# Reading a nanobody interface on NrdR

A tyrosine stands out on the helical face of NrdR, a transcriptional repressor from Geobacter sulfurreducens. In the starting model it hydrogen-bonds to the backbone of a nanobody's CDR3 loop, while CDR1 and CDR2 meet a mixture of charged and nonpolar side chains. All structures and binding effects described here come from computation rather than experiment.

Target sequence: MKCPFCGQLDSKVVDSRPDKGGAAIRRRRECESCGKRFTTHERIEEVLPLVLKKDGRREPFDRLKLIAGIQKACEKRQVSRETIERLVDRLEARLPELGEKEVPSTTIGEWVMTELHDIDEVAYVRFASVYRSFKDVNEFMSELQDLLKK

Starting nanobody: EVQLVESGGGLVQPGGSLRLSCAASGFLLRNIPAIGWVRRAPGKGEELVARITTLSGRTSYADSVKGRFTISADISKNTAYLQMNSLRVEDTAVYYCARLRPFPSRIGYYPDYWGQGTLVTVSS

Structure prediction before any mutation:
């Protein structure tokens, strides 16, 4: 484990405890070169599906991007960062269980909206506005095209 | 083939209890955002009585059934349940299991798939 202070690889574990929920092991480590202590979390490595965007692009799942989007929807709301992180943790843990190589971004959006519905309805509406803006434009253009063909 | 099969309906006296089951096949409950129960009484519209999210297990109930009904899901059995206690005559309806999606433009859920329903009759 590379020390975040000095960059040397030699460290020892001085404490190990399960995190809440038991999905990870929290370890307190001490660098044998500089003597400073740091914390690590050991998790089972999971292969996440690619996110299929509405335009057909495929991207890796970006946890930080999703957290930032939810935080913006929760701006000036009484929704803790911990609540947002737990939501994303549950979603990220579910993605490998789908058994698919790809997941539509709209599916991820629906799961977030479902969770926000019970957390904060204003955040739900704000997130839904970002989530549906591209979809609403496409639906509007399709309706216009149908009318013009008449 | 996607199916939702309800069971557990029947005739019960006021104050009694029933447990409804909804077996899903052709898809996994863990792969959808929410599942719930909708009821339709004769001459009345549809009422979403209970909903459970599959990610966090959060529940929601109509005011008419709060404190009396409990929704649950067993992801491992791919089955949802509705425990109905302290039943009243006005609870008489056909109960449908429904796969739920959030509305994209307003607060709420809509069913995108329904079972065939199970009849619950509450009478003396």

Residues are numbered sequentially along each chain, not by an antibody scheme. Every edit is in the binder, and each mutant is built from, and compared with, the best design so far.

Mutant 1. With Arg51→Lys, Leu55→Tyr and Arg106→Phe, the modelled interaction gets much weaker. In the starting CDR2, Arg51 forms a salt bridge with target Asp118, and Leu55 nestles among target Arg90, Leu91, Arg94 and Glu115. Tyrosine may crowd that niche, but the mutant cannot be placed reliably, so the cause stays open.

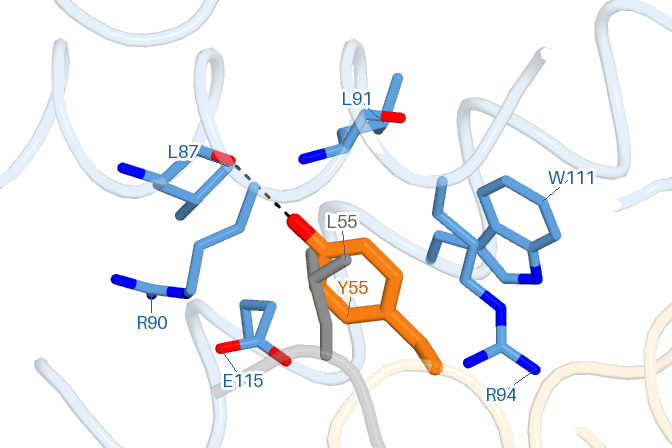
Leu55→Tyr near target Leu91, Arg94 and Trp111, with the old side chain gray, the new one orange and target residues blue. Here and below, any dashes link polar atoms that lie close in one sampled model; the description keeps to bonds found in a majority of the models.

Mutant 2. Arg58→Gly and Tyr109→Phe strengthen the modelled interaction, and both carry forward. In CDR2, Arg58 sits near target Arg90, so glycine plausibly relieves repulsion between positive charges. In CDR3, Phe109 gives up a hydrogen bond to the backbone of target Thr114 but still lies against that residue and target His117. Binder Arg51 also gains a hydrogen bond to that histidine. Either edit could account for the gain.

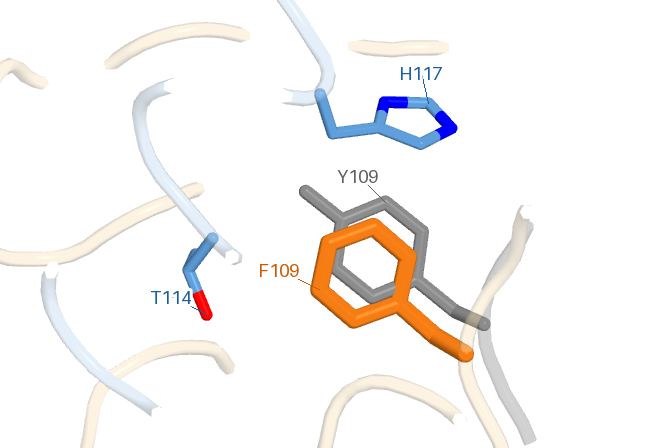
Tyr109→Phe beside target Thr114 and His117.

Mutant 3. Thr54→Lys, Phe103→Tyr and Phe109→Glu leave the modelled interaction far weaker. No dependable arrangement emerges. Binder positions 54 and 103 normally bond through their backbones, whereas Phe109 rests on target Thr114 and His117, so replacing its ring with a charge is one likely cost.

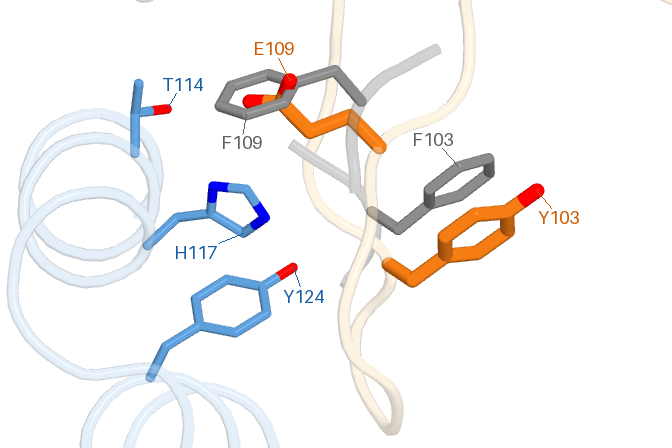
Phe103→Tyr and Phe109→Glu with target Thr114, His117 and Tyr124.

Mutant 4. Combining Pro33→Phe, Thr53→Tyr and Arg101→Lys weakens the modelled interaction sharply. Binder Pro33 and Thr53 both contact target Thr114 beforehand, and binder Arg101 pairs with target Glu110. Two new rings may compete for space, or lysine may pair less well, but the mutant's placement is too uncertain to tell.

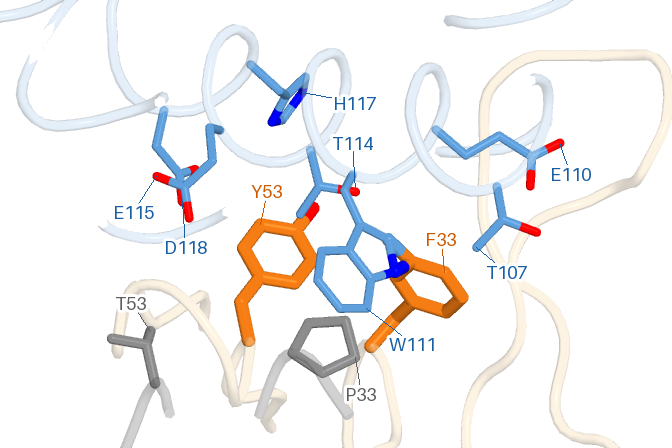
Pro33→Phe and Thr53→Tyr around target Glu110, Trp111 and Thr114.

Mutant 5. Ile107→Pro leaves the modelled interaction essentially unchanged and is not kept. Proline covers the same target residues, Glu121 and Val125, suggesting that either nonpolar side chain serves at this CDR3 position. New contacts elsewhere, including a salt bridge from binder Arg101 to target Glu143, bring no net benefit.

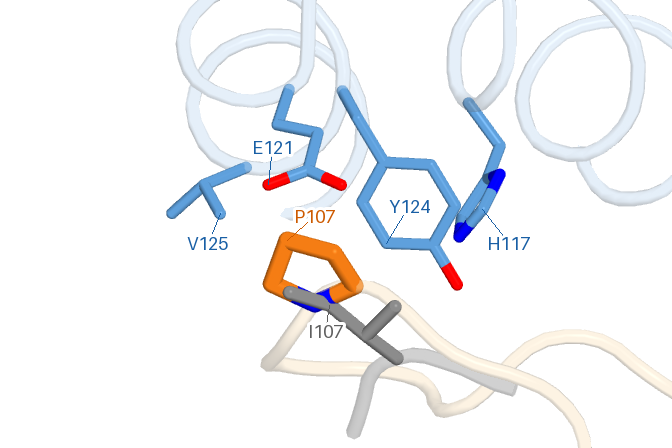
Ile107→Pro beside target Glu121, Tyr124 and Val125.

Mutant 6. After Arg51→His, Leu55→Asp and Phe103→Asn, the modelled interaction is much weaker. There is no trustworthy structure to inspect. Histidine probably cannot preserve the salt bridge to target Asp118, and aspartate would bring a charge to where leucine touches target Leu91 and Trp111.

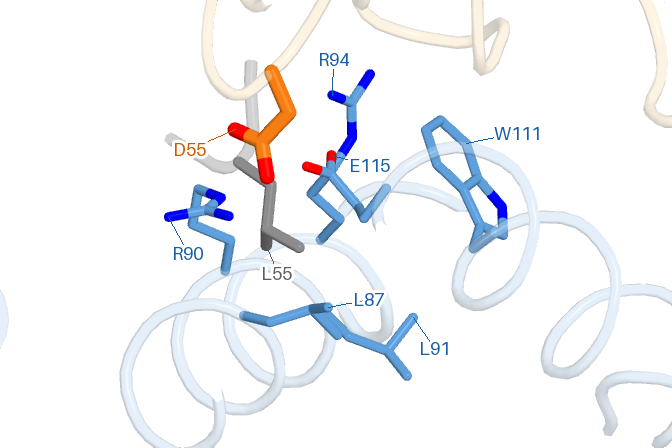
Leu55→Asp among target Arg90, Leu91, Trp111 and Glu115.

Mutant 7. Ile32→Val and Ile107→Arg make the modelled interaction weaker. Binder position 32 only grazes target Trp111 either way. The new arginine forms a salt bridge with target Glu121 but leaves target Val125, and binder Arg51 loses its hydrogen bond to target His117. An added charge pair need not improve the whole interface.

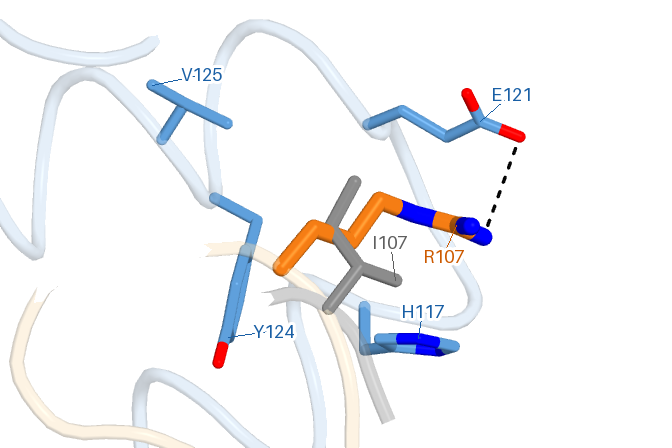
Ile107→Arg with target His117, Glu121, Tyr124 and Val125.

Mutant 8. With Asn31→Ser, Thr53→Gly and Phe103→Pro, the modelled interaction weakens. The first two edits loosen contact with target Leu98 and Thr114, respectively. Proline, which constrains the backbone and lacks an amide hydrogen, loses the hydrogen bond to target Tyr124. Binder Pro102 and Ile107 also shed contacts, suggesting that CDR3 sits less snugly.

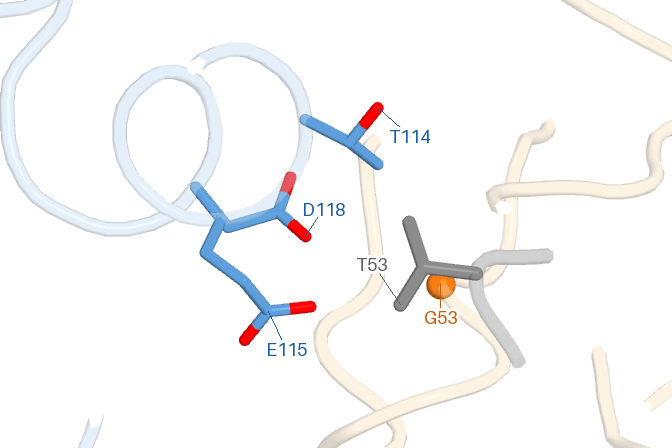
Thr53→Gly near target Thr114, Glu115 and Asp118.

Mutant 9. Asn31→Ser, Pro33→Gly and Pro104→Gly give a weaker modelled interaction. Binder Gly33 makes a backbone hydrogen bond to target Glu110 but no longer covers target Trp111 and Thr114, and binder position 104 loses its backbone bond to target Arg132. Trading prolines for glycines may also make both loops floppier.

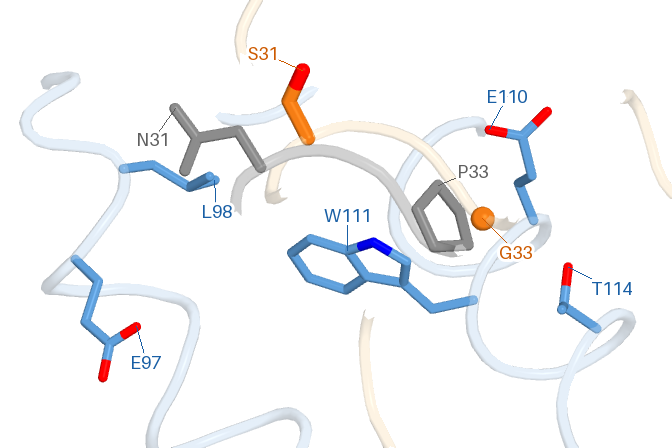
Pro33→Gly and Asn31→Ser with target Leu98, Glu110, Trp111 and Thr114.

Mutant 10. Ser56→Asn alone weakens the modelled interaction. Both side chains touch target Arg90, but only serine hydrogen-bonds to target Glu115. Binder Arg51 and Leu55 each lose a contact too, so the longer amide may nudge CDR2 out of position.

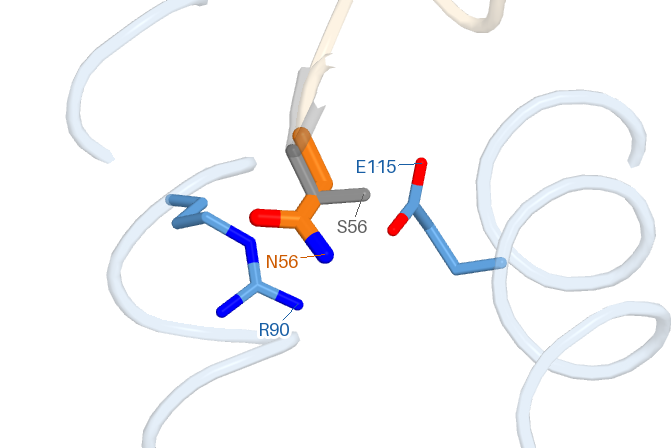
Ser56→Asn beside target Arg90 and Glu115.

Mutant 11. With Arg30→Lys, Asn31→Ser and Phe103→Arg, the modelled interaction gets stronger, and all three carry forward. In CDR1, Lys30 keeps the backbone hydrogen bond to target Arg94, settles against it and adds a salt bridge to target Glu97. Binder Ser31 eases away from target Leu98, while binder Arg103 preserves the backbone bond to target Tyr124. The salt bridge is a tempting explanation, but no mutant isolates it.

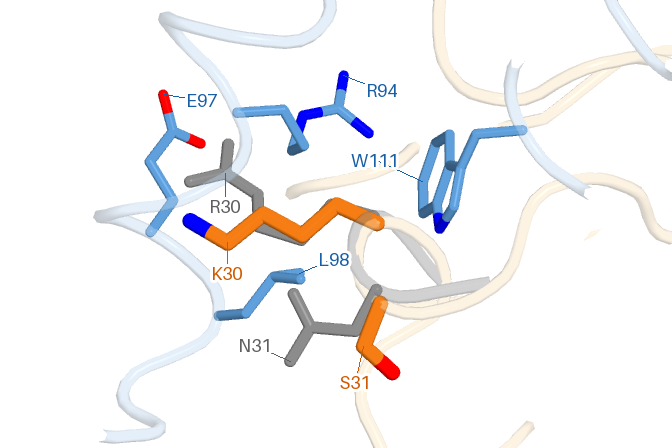
Arg30→Lys and Asn31→Ser near target Arg94, Glu97 and Leu98, with the old binder overlaid on the new pose.

Mutant 12. Arg103→Leu and Arg106→Ser make little difference to the modelled interaction, and neither is kept. Binder Leu103 retains the backbone bond to target Tyr124, which binder position 106 only brushes before and after. Neither arginine side chain appears essential.

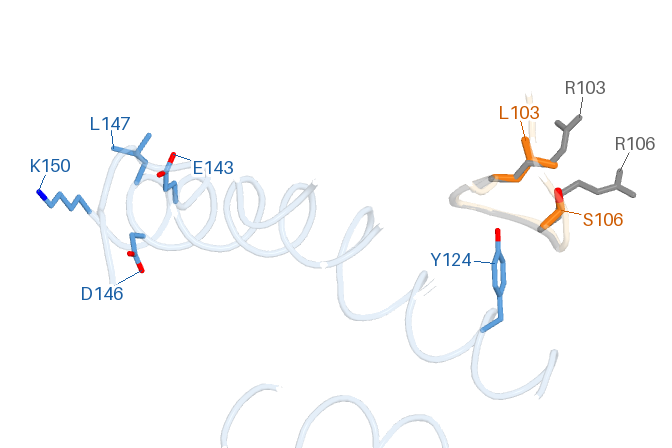
Arg103→Leu and Arg106→Ser with target Tyr124, Glu143 and Leu147.

Mutant 13. Lys30→Trp, Arg106→Leu and Tyr110→Lys weaken the modelled interaction. Tryptophan maintains the contacts with target Arg94 but cannot form the salt bridge to target Glu97. In CDR3, Leu106 reaches target Phe140, Glu143 and Leu147, and Lys110 pairs with target Asp146. These additions toward the target's C-terminus apparently do not repay what the edits cost.

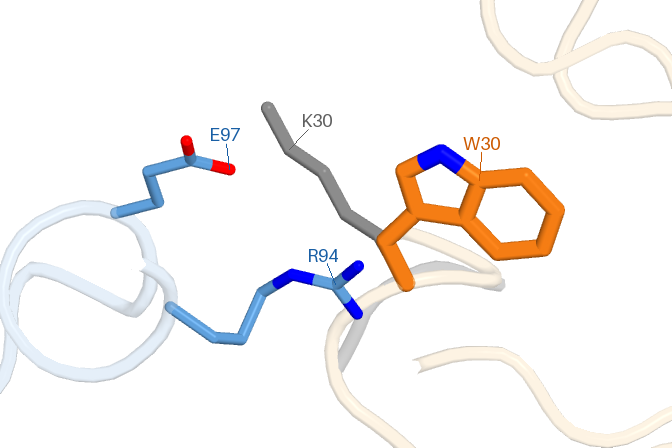
Lys30→Trp beside target Arg94 and Glu97.

Mutant 14. Under Pro104→Arg and Phe109→Leu, the modelled interaction gets weaker. The arginine lies against target Tyr131 and Arg132 but brings its positive charge close to target Lys135. The leucine still touches target Thr114 but misses target His117. Repulsion and the lost ring contact could both contribute.

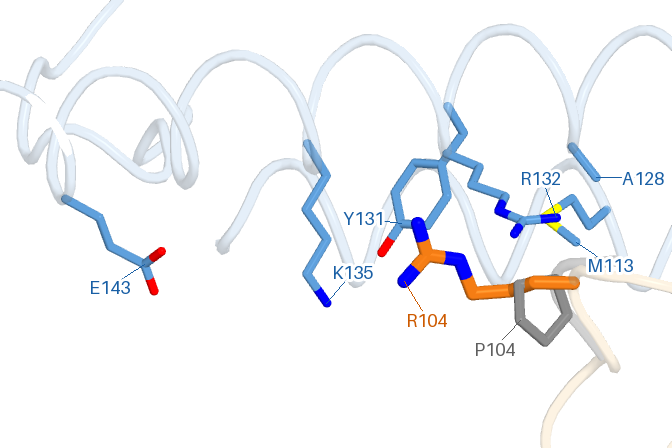
Pro104→Arg near target Tyr131, Arg132 and Lys135.

Mutant 15. Gly58→Leu and Phe109→His hold the modelled interaction about level and are not adopted. Leucine leans on target Asp118 without restoring a positive charge. Histidine keeps a ring against target Thr114 and His117 and hydrogen-bonds to both. Those bonds may only offset the cost of taking a polar ring out of water.

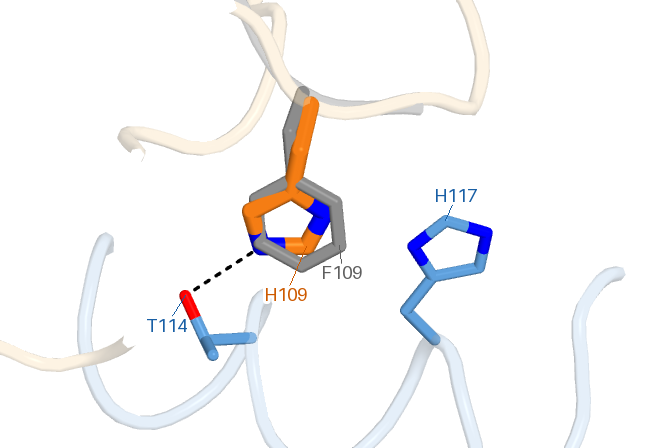
Phe109→His with target Thr114 and His117.

Mutant 16. Pro33→Tyr makes the modelled interaction slightly stronger and carries forward. This CDR1 tyrosine retains proline's contacts with target Trp111 and Thr114, extends to target Thr107 and Glu110, and hydrogen-bonds to the glutamate. Broader coverage probably explains the modest gain. Since a ring fits here, mutant 4 may have suffered from its other edits or from phenylalanine's missing hydroxyl.

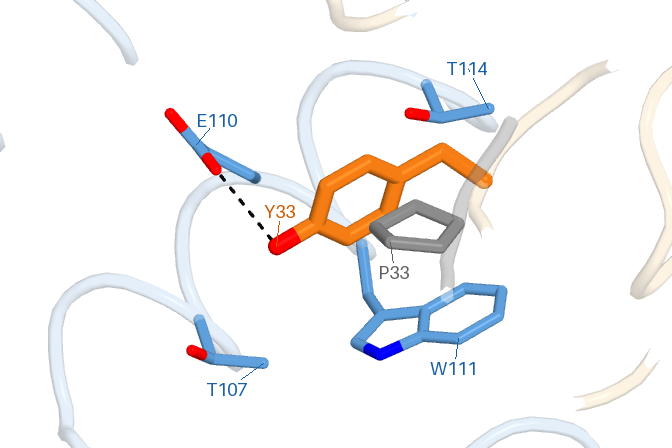
Pro33→Tyr among target Thr107, Glu110, Trp111 and Thr114.

Mutant 17. Leu55→Trp greatly weakens the modelled interaction. Leucine fits among target Arg90, Leu91, Arg94, Trp111 and Glu115, whereas the tryptophan mutant finds no convincing placement. This single edit isolates the position and, consistent with mutants 1 and 6, suggests a niche suited to a medium-sized nonpolar side chain.

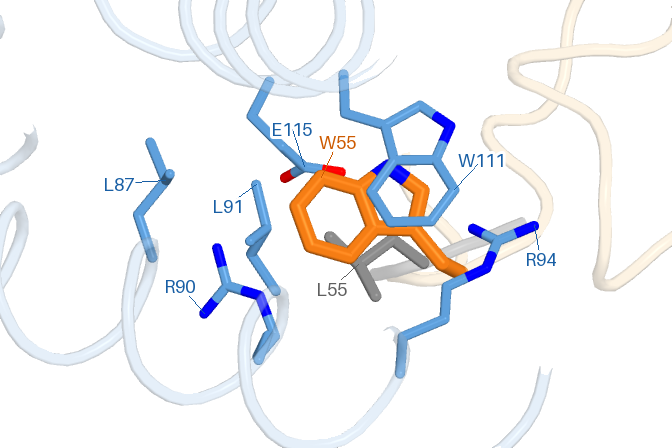
Leu55→Trp amid target Arg90, Leu91, Arg94, Trp111 and Glu115.

Mutant 18. With Ile32→Trp, the modelled interaction stays about the same, and the edit is dropped. Like isoleucine, the tryptophan hardly reaches target Trp111, so its bulk is probably tolerated because it lies outside the close-fitting interface.

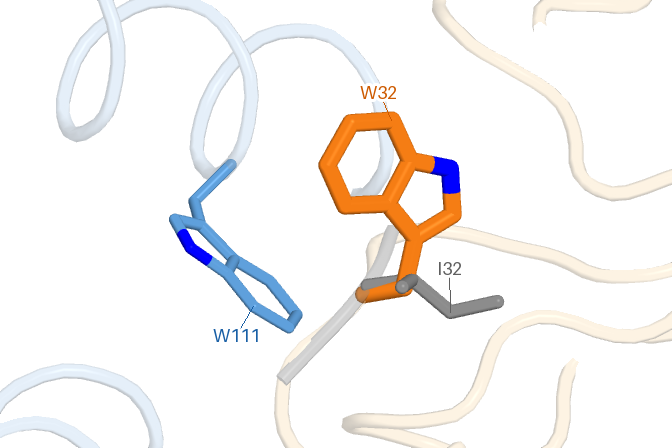
Ile32→Trp near target Trp111.

The best design overall is mutant 16, whose predicted interaction is far stronger than the starting nanobody's. It carries Arg30→Lys, Asn31→Ser, Pro33→Tyr, Arg58→Gly, Phe103→Arg and Tyr109→Phe.

Final nanobody: EVQLVESGGGLVQPGGSLRLSCAASGFLLKSIYAIGWVRRAPGKGEELVARITTLSGGTSYADSVKGRFTISADISKNTAYLQMNSLRVEDTAVYYCARLRPRPSRIGFYPDYWGQGTLVTVSS

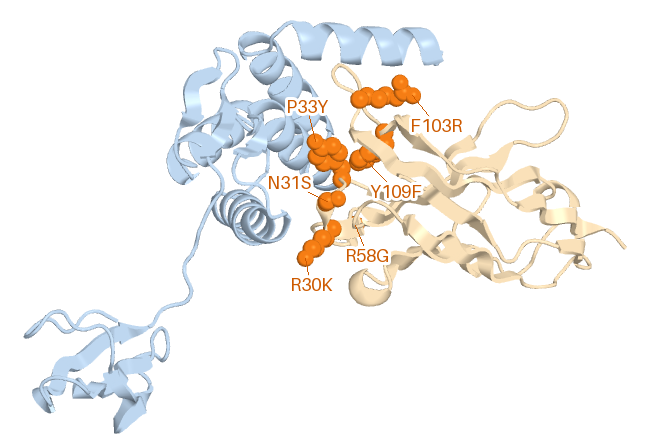
The final complex, with the target pale blue, the binder pale orange and side chains that differ from the start as orange spheres.

In CDR2, the predictions favor leucine at 55 against target Leu91 and Trp111, and a small hydroxyl at 56 for target Glu115. They also favor arginine at 51 for target His117 and Asp118, threonine at 53 and an uncharged residue at 58, although these preferences rest on combined edits. In CDR1 they favor tyrosine at 33 and, less certainly, lysine at 30 beside target Arg94.

In CDR3, the favored pattern is an aromatic ring at 109, a nonpolar residue at 107, prolines at 102 and 104, and arginine at 101 opposite target Glu110. Backbone hydrogen bonds to target Arg94 and Tyr124 complete the interface, so loop shape probably matters alongside side-chain chemistry. The predictions argue against bulky rings or a negative charge at binder position 55, asparagine at 56, glycine in place of well-packed residues, and positive charges beside target Arg90 or Lys135.